Engineer: What is the target, and where is its site?

Analyst: It is an MmcQ-like protein from Siphonobacter. The site spans strands, loops and a helical stretch, mixing hydrophobic, aromatic and charged side chains. All structures and binding effects here are computed, not measured.

Engineer: The target sequence is: MAVRYDTVRSLALEYPHVTEGLAYGTPSLHLGRKLLGRLQEDGQTLAIKLNPEERETYLEQAPDTFFLTDHYRNHPVILVDLTLVRLEDVELLLEKAWRFLASARQVKAYGQRVGKQ

The starting 64-residue minibinder is: NRRRRRRREREEAYIARVRRLMEQGEREEARRLIYYFYNNLYAGASEEIQEEILDLLILLPPPQ

Predicted structure:
Amino acid sequence: MAVRYDTVRSLALEYPHVTEGLAYGTPSLHLGRKLLGRLQEDGQTLAIKLNPEERETYLEQAPDTFFLTDHYRNHPVILVDLTLVRLEDVELLLEKAWRFLASARQVKAYGQRVGKQ
Amino acid sequence: NRRRRRRREREEAYIARVRRLMEQGEREEARRLIYYFYNNLYAGASEEIQEEILDLLILLPPPQ
């Protein structure tokens, strides 16, 4: 089932220190000063930070939904087609993106708060 | 230390130039400068500068 950007935004804002902005005309999500993700100009493609090691699984298992272009090939990011993605995958990606960018202290504090270590 | 500061200042100025181009809507020139940095200067840059240039690339529209 497709996921609206408004849902992505609402979920992301629940993570510690995450804020929203408007970067060069499109919505963006930040962890402090770091870019967490942004909606591309088509209104349907989410670019989101992701550890390159974890990215490969998404690209192999659901390449229509999760993809990468030459523009980003060596960068810690994955592209997501929001018209095809499942909500549970968005939830997992947001957590992985947050953990990728957060300090070790932030990750430890988050795990204790939500009961995950 | 003085050479590291000068390098960092040059890198920061480069990033600032890219940001100004993006603010001005000069997307293709900004993209050209980001790719040039990535291909020629990125490996020698600090982790902080590396992260900034990657964020700018993500913020650009994809090529037409």
């Amino acid at each position: 089932m497709a996921v609206r950007y408004d849902t992505v935004r609402s979920l992301a804002l629940e993570y510690p220190h995450v804020t929203e902005g408007l970067a060069y005309g499109t919505p963006s999500l930040h962890l402090g000063r770091k870019l967490l993700g942004r909606l591309q100009e088509d209104g349907q493609t989410l670019a989101i930070k992701l550890n390159p090691e974890e990215r490969e699984t998404y690209l192999e298992q659901a390449p229509d939904t999760f993809f990468l272009t030459d523009h980003y090939r060596n960068h810690p990011v994955i592209l997501v087609d929001l018209t095809l993605v499942r909500l549970e995958d968005v939830e997992l990606l947001l957590e992985k993106a947050w953990r990728f960018l957060a300090s070790a202290r932030q990750v430890k504090a988050y795990g204790q708060r939500v009961g995950k270590q | 230390n003085r050479r590291r500061r000068r390098r960092r200042e040059r890198e920061e100025a480069y990033i600032a130039r890219v940001r100004r181009l993006m603010e001005q809507g000069e997307r293709e020139e900004a993209r050209r400068l980001i790719y040039y940095f990535y291909n020629n200067l990125y490996a020698g840059a600090s982790e902080e500068i590396q992260e900034e240039i990657l964020d700018l690339l993500i913020l650009l529209p994809p090529p037409q």

Binder Asp55 forms a salt bridge with target Lys49 and a hydrogen bond to the backbone of target Leu35. Could isoleucine in its place cost some grip?

Analyst: Yes, the predicted grip loosens greatly, with no reliable pose. Isoleucine can make neither polar bond, which probably explains it.

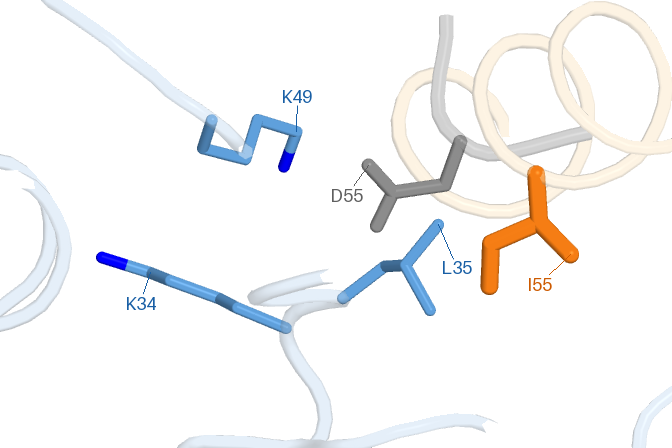
Isoleucine in place of Asp55 near Lys34, Leu35 and Lys49, with the old side chain gray, the new orange and target residues blue. Each close-up shows one of several predicted models, with close polar atoms joined by dashes; the text goes by what most predictions agree on, which may be fewer bonds.

Engineer: Binder Tyr38 rests against target His75. Predict the consequence of arginine there.

Analyst: Probably no change in engagement. Arginine hydrogen-bonds to His75, perhaps an even trade for ring packing. The starting design remains the running best.

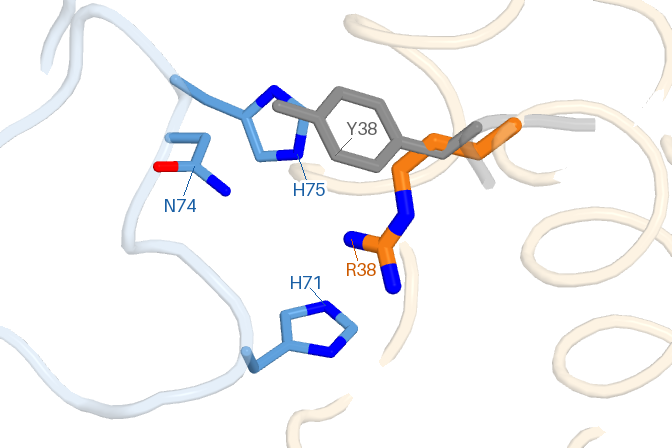
Arginine in place of Tyr38, with target His71, Asn74 and His75.

Engineer: Binder Leu56 grazes target Tyr24. With glutamate instead, is binding stronger or weaker?

Analyst: Weaker, by prediction. Glutamate hydrogen-bonds to Tyr24, but binder Ile58 and Leu60 lose backbone bonds to target Arg38, which may outweigh the gains.

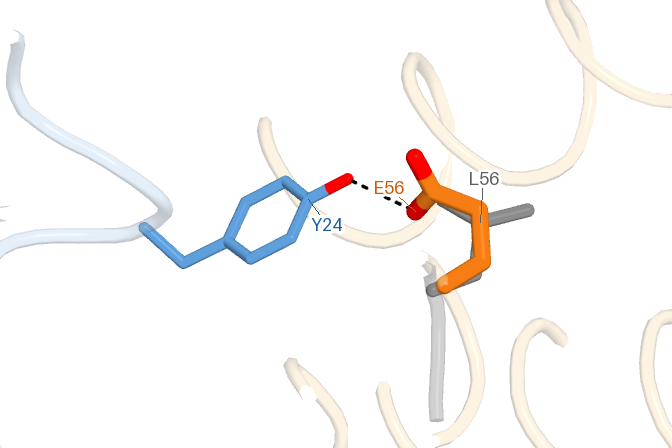
Glutamate in place of Leu56, with target Tyr24.

Engineer: Binder Met22 touches target Tyr24, while Leu59 nestles among target Ala23, Tyr24, Leu35 and Arg38. Would isoleucine at 22 with aspartate at 59 be preferred?

Analyst: No, the running best is predicted to bind far better, and the variant finds no convincing pose. Burying a charge at 59 is the likely problem, though the pair isn't separated.

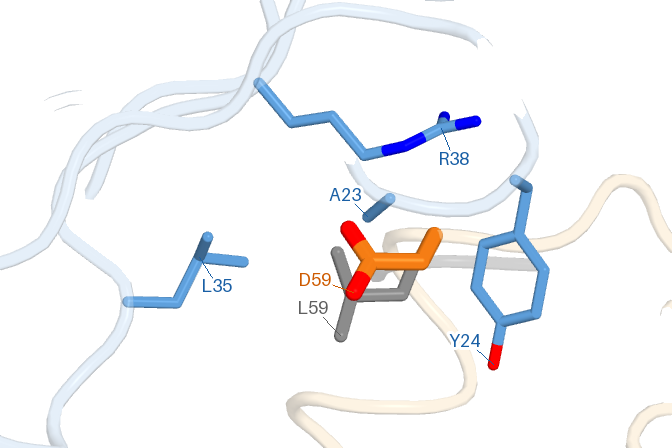
Aspartate in place of Leu59, with target Ala23, Tyr24, Leu35 and Arg38.

Engineer: Binder Leu60's backbone bonds to target Arg38, and Pro61 touches target Glu41. Is isoleucine at 60 with arginine at 61 worth pursuing?

Analyst: Not for binding, which is predicted to be about unchanged. Isoleucine meets target Tyr24 and arginine brushes Arg38, while contacts with target His71 are lost. These may cancel out.

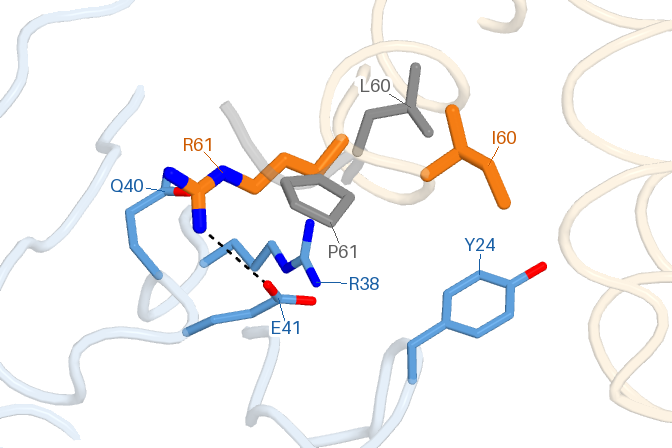
Isoleucine and arginine in place of Leu60 and Pro61, with target Tyr24, Arg38, Gln40 and Glu41.

Engineer: Could glutamate in place of binder Asp55, the partner of target Leu35 and Lys49, loosen the grip?

Analyst: Yes, drastically in the prediction, leaving no dependable pose. The charge is preserved, so the spot seems to need aspartate's shorter reach too.

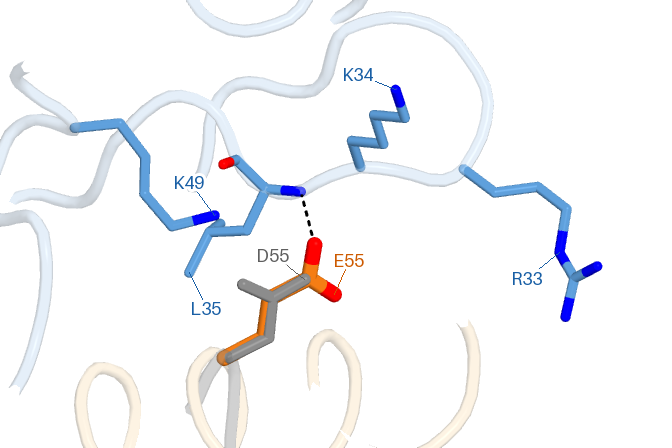
Glutamate in place of Asp55, with target Arg33, Lys34, Leu35 and Lys49.

Engineer: Binder Arg27, in the second helix, has no lasting target contact. What would phenylalanine there do to engagement?

Analyst: Probably strengthen it, and this becomes the running best. The ring only skims target Tyr24 and some polar bonds elsewhere disappear, so the contacts don't explain the gain.

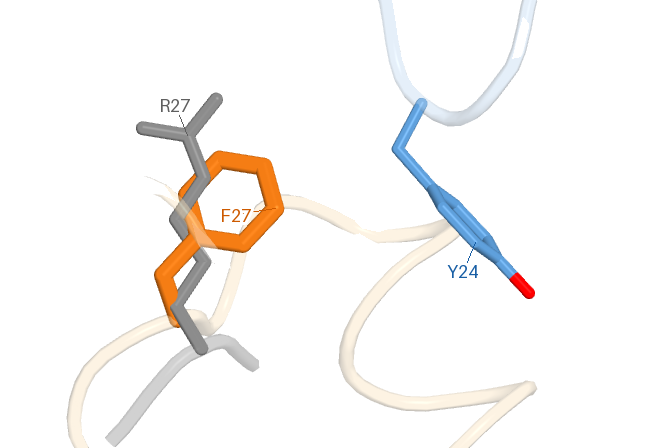
Phenylalanine in place of Arg27, with target Tyr24.

Engineer: Binder Met22 leans on target Tyr24, and Pro62 on target Gln40. Pick the word for arginine at 22 with valine at 62: stronger or weaker?

Analyst: Weaker, as modelled. Valine keeps Gln40 and adds a backbone bond to target Glu41, but arginine hardly reaches Tyr24, and binder Glu23 and Leu56 leave that ring. Thinner packing there may be responsible.

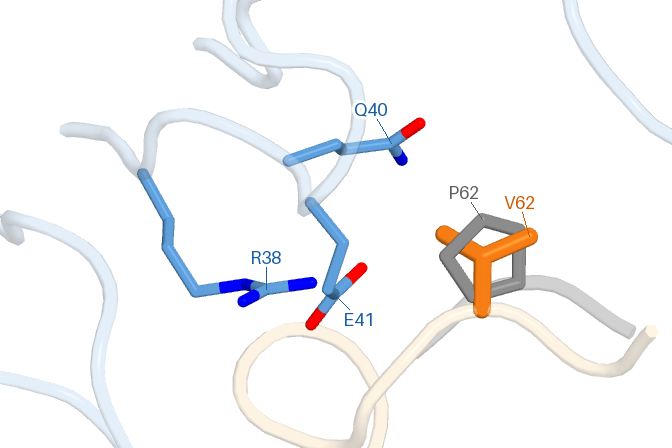
Valine in place of Pro62, with target Arg38, Gln40 and Glu41.

Engineer: Would leucine in place of binder Pro61, which lies against target Glu41, be preferred?

Analyst: No, the running best is expected to bind far better. The pose moves, leucine lands on target His71 and Tyr72, and binder Met22 and Glu23 abandon target Tyr24. Since arginine was tolerated alongside isoleucine at 60, leucine may be drawn to a competing hydrophobic patch.

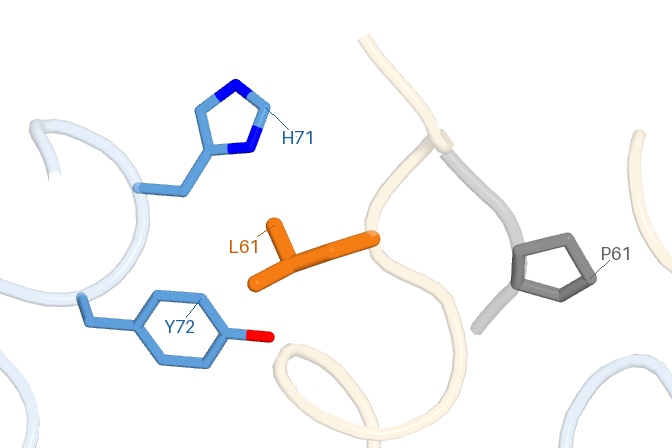
Leucine in place of Pro61, designs superimposed, with target His71 and Tyr72.

Engineer: Binder Leu56 now sits against target Tyr24, and Pro61 still against Glu41. Is phenylalanine at 56 with leucine at 61 worth pursuing?

Analyst: No, predicted binding is far worse. The pose again shifts, with leucine on target His71 and Tyr72 and phenylalanine lacking a steady partner. Leucine alone did similar harm, so it probably suffices here.

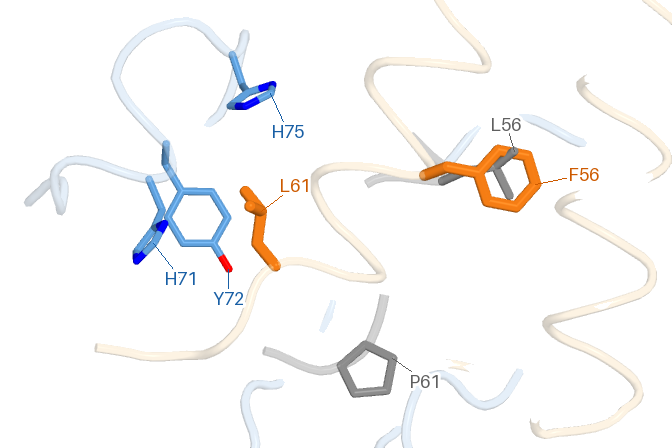
Phenylalanine and leucine in place of Leu56 and Pro61, designs superimposed, with target His71, Tyr72 and His75.

Engineer: Binder Glu23 also touches target Tyr24. Could methionine there cost some grip?

Analyst: No, the predicted grip stays about as before, so the running best stands. Methionine keeps that contact, suggesting the charge matters little.

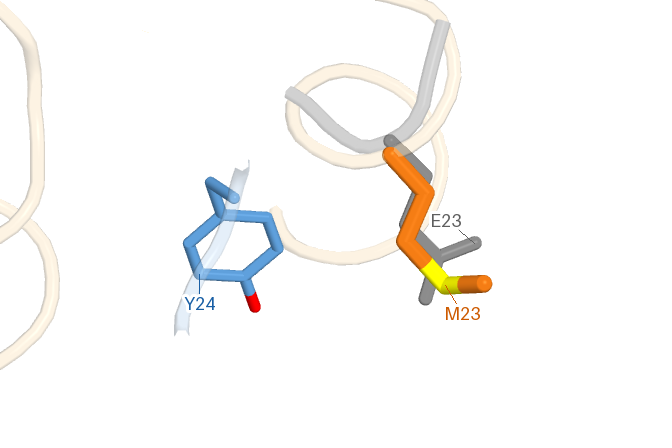
Methionine in place of Glu23, with target Tyr24.

Engineer: Binder Glu51 brushes target Lys34, and Leu54 presses on target His75. Predict the effect of proline at 51 with lysine at 54.

Analyst: Probably weaker engagement. Lysine still meets His75, while proline has no stable contact. Proline may strain the third helix, or lysine may pack less well.

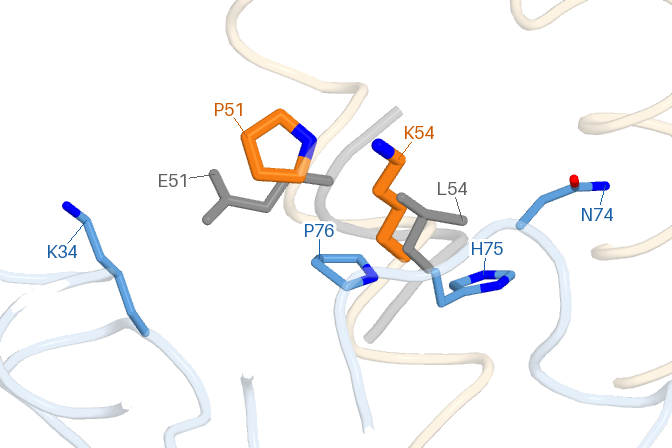
Proline and lysine in place of Glu51 and Leu54, with target Lys34, Asn74, His75 and Pro76.

Engineer: Binder Ile58 fits among target Leu35, Lys49, Tyr72 and Val77. Stronger or weaker with lysine there?

Analyst: Far weaker, by prediction, with no trustworthy pose. Lysine would presumably bury a positive charge in a largely hydrophobic pocket beside Lys49.

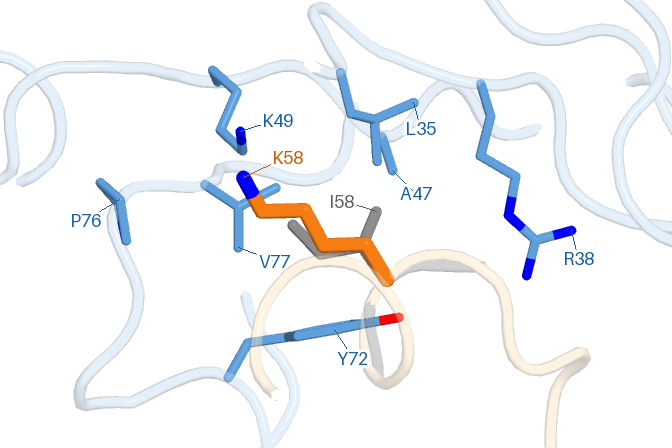
Lysine in place of Ile58, designs superimposed, with target Leu35, Lys49, Tyr72 and Val77 among its neighbors.

Engineer: Binder Tyr35 touches target His71, while Tyr38 touches target His75 and hydrogen-bonds to Asn74. Would phenylalanine at both be preferred?

Analyst: Yes, it is predicted to bind better and becomes the running best. Both rings keep their histidines, binder Leu54 gains target Pro76, and Asp55 recovers its bond to the Leu35 backbone. Shedding hydroxyls may ease burial, though neither replacement can be credited alone.

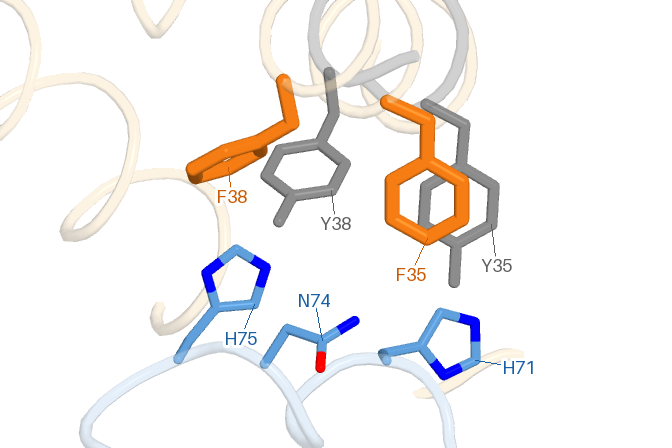
Phenylalanines in place of Tyr35 and Tyr38, with target His71, Asn74 and His75.

Engineer: Binder Phe35 rests on target His71, and Leu60's backbone bonds to target Arg38. Is tyrosine at 35 with glycine at 60 worth pursuing?

Analyst: No, modelled binding is far worse. The binder repositions, glycine's backbone bonds to His71, and tyrosine has no consistent contact. Earlier designs held their pose with Tyr35, so glycine's flexibility is the likelier cause.

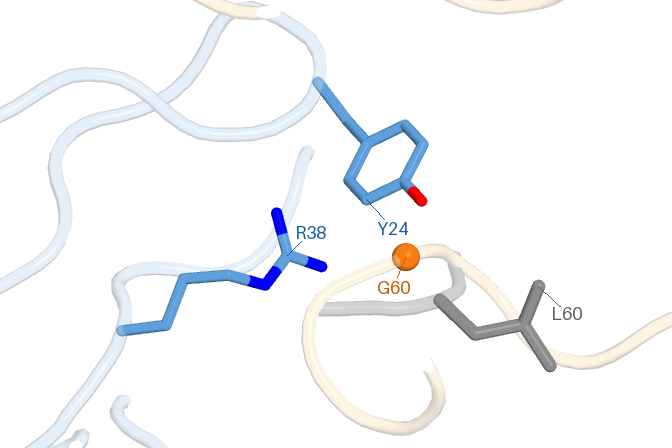
Glycine in place of Leu60, with target Tyr24 and Arg38.

Engineer: Could serine in place of binder Met22, on target Tyr24, plus glycine in place of Leu60, bonded to target Arg38, cost some grip?

Analyst: Yes, the predicted grip loosens greatly. Serine bonds to Tyr24's backbone, but the pose shifts, glycine again turns to target His71, and binder Phe35 and Phe38 lose their histidines. The recurrence points to glycine without isolating it.

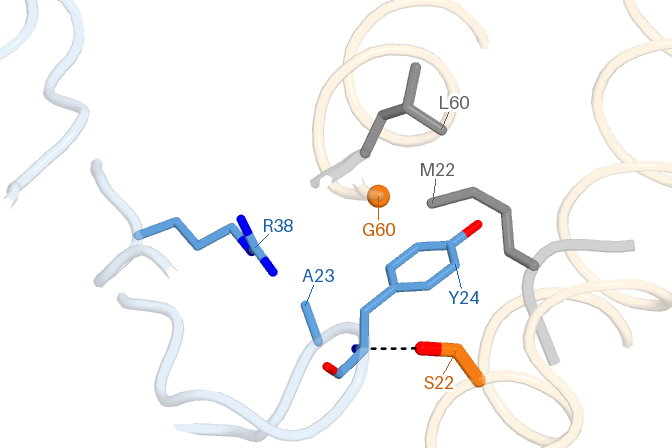
Serine and glycine in place of Met22 and Leu60, with target Ala23, Tyr24 and Arg38.

Engineer: Which design is best overall?

Analyst: The one with phenylalanine in place of Arg27, Tyr35 and Tyr38. It is predicted to bind far better than the start, with a confidently modelled interface.

Its sequence is: NRRRRRRREREEAYIARVRRLMEQGEFEEARRLIFYFFNNLYAGASEEIQEEILDLLILLPPPQ

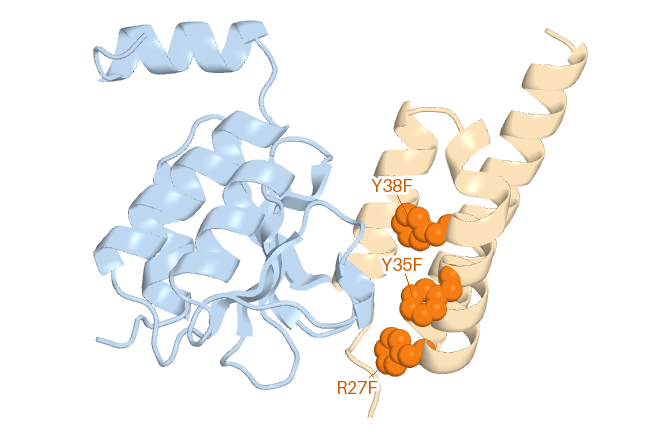
The final complex, target pale blue and binder pale orange, with changed side chains as orange spheres.

Engineer: What does this target want from a binder?

Analyst: The predictions favor a third helix that offers a short acid, Asp55, to target Lys49 and the Leu35 backbone, and hydrophobic Ile58 and Leu59 to the pockets around Leu35. Binder backbone at 58 to 60 bonds to target Arg38. Around this core, they favor phenylalanines at binder 35 and 38 against target His71 and His75, another at 27, and packing from Met22 and Leu56 on target Tyr24.

They disfavor lengthening Asp55 or making it hydrophobic, glutamate at 56, lysine at 58 and leucine at 61. On evidence from paired replacements only, they also argue against aspartate at 59, glycine at 60 and proline at 51.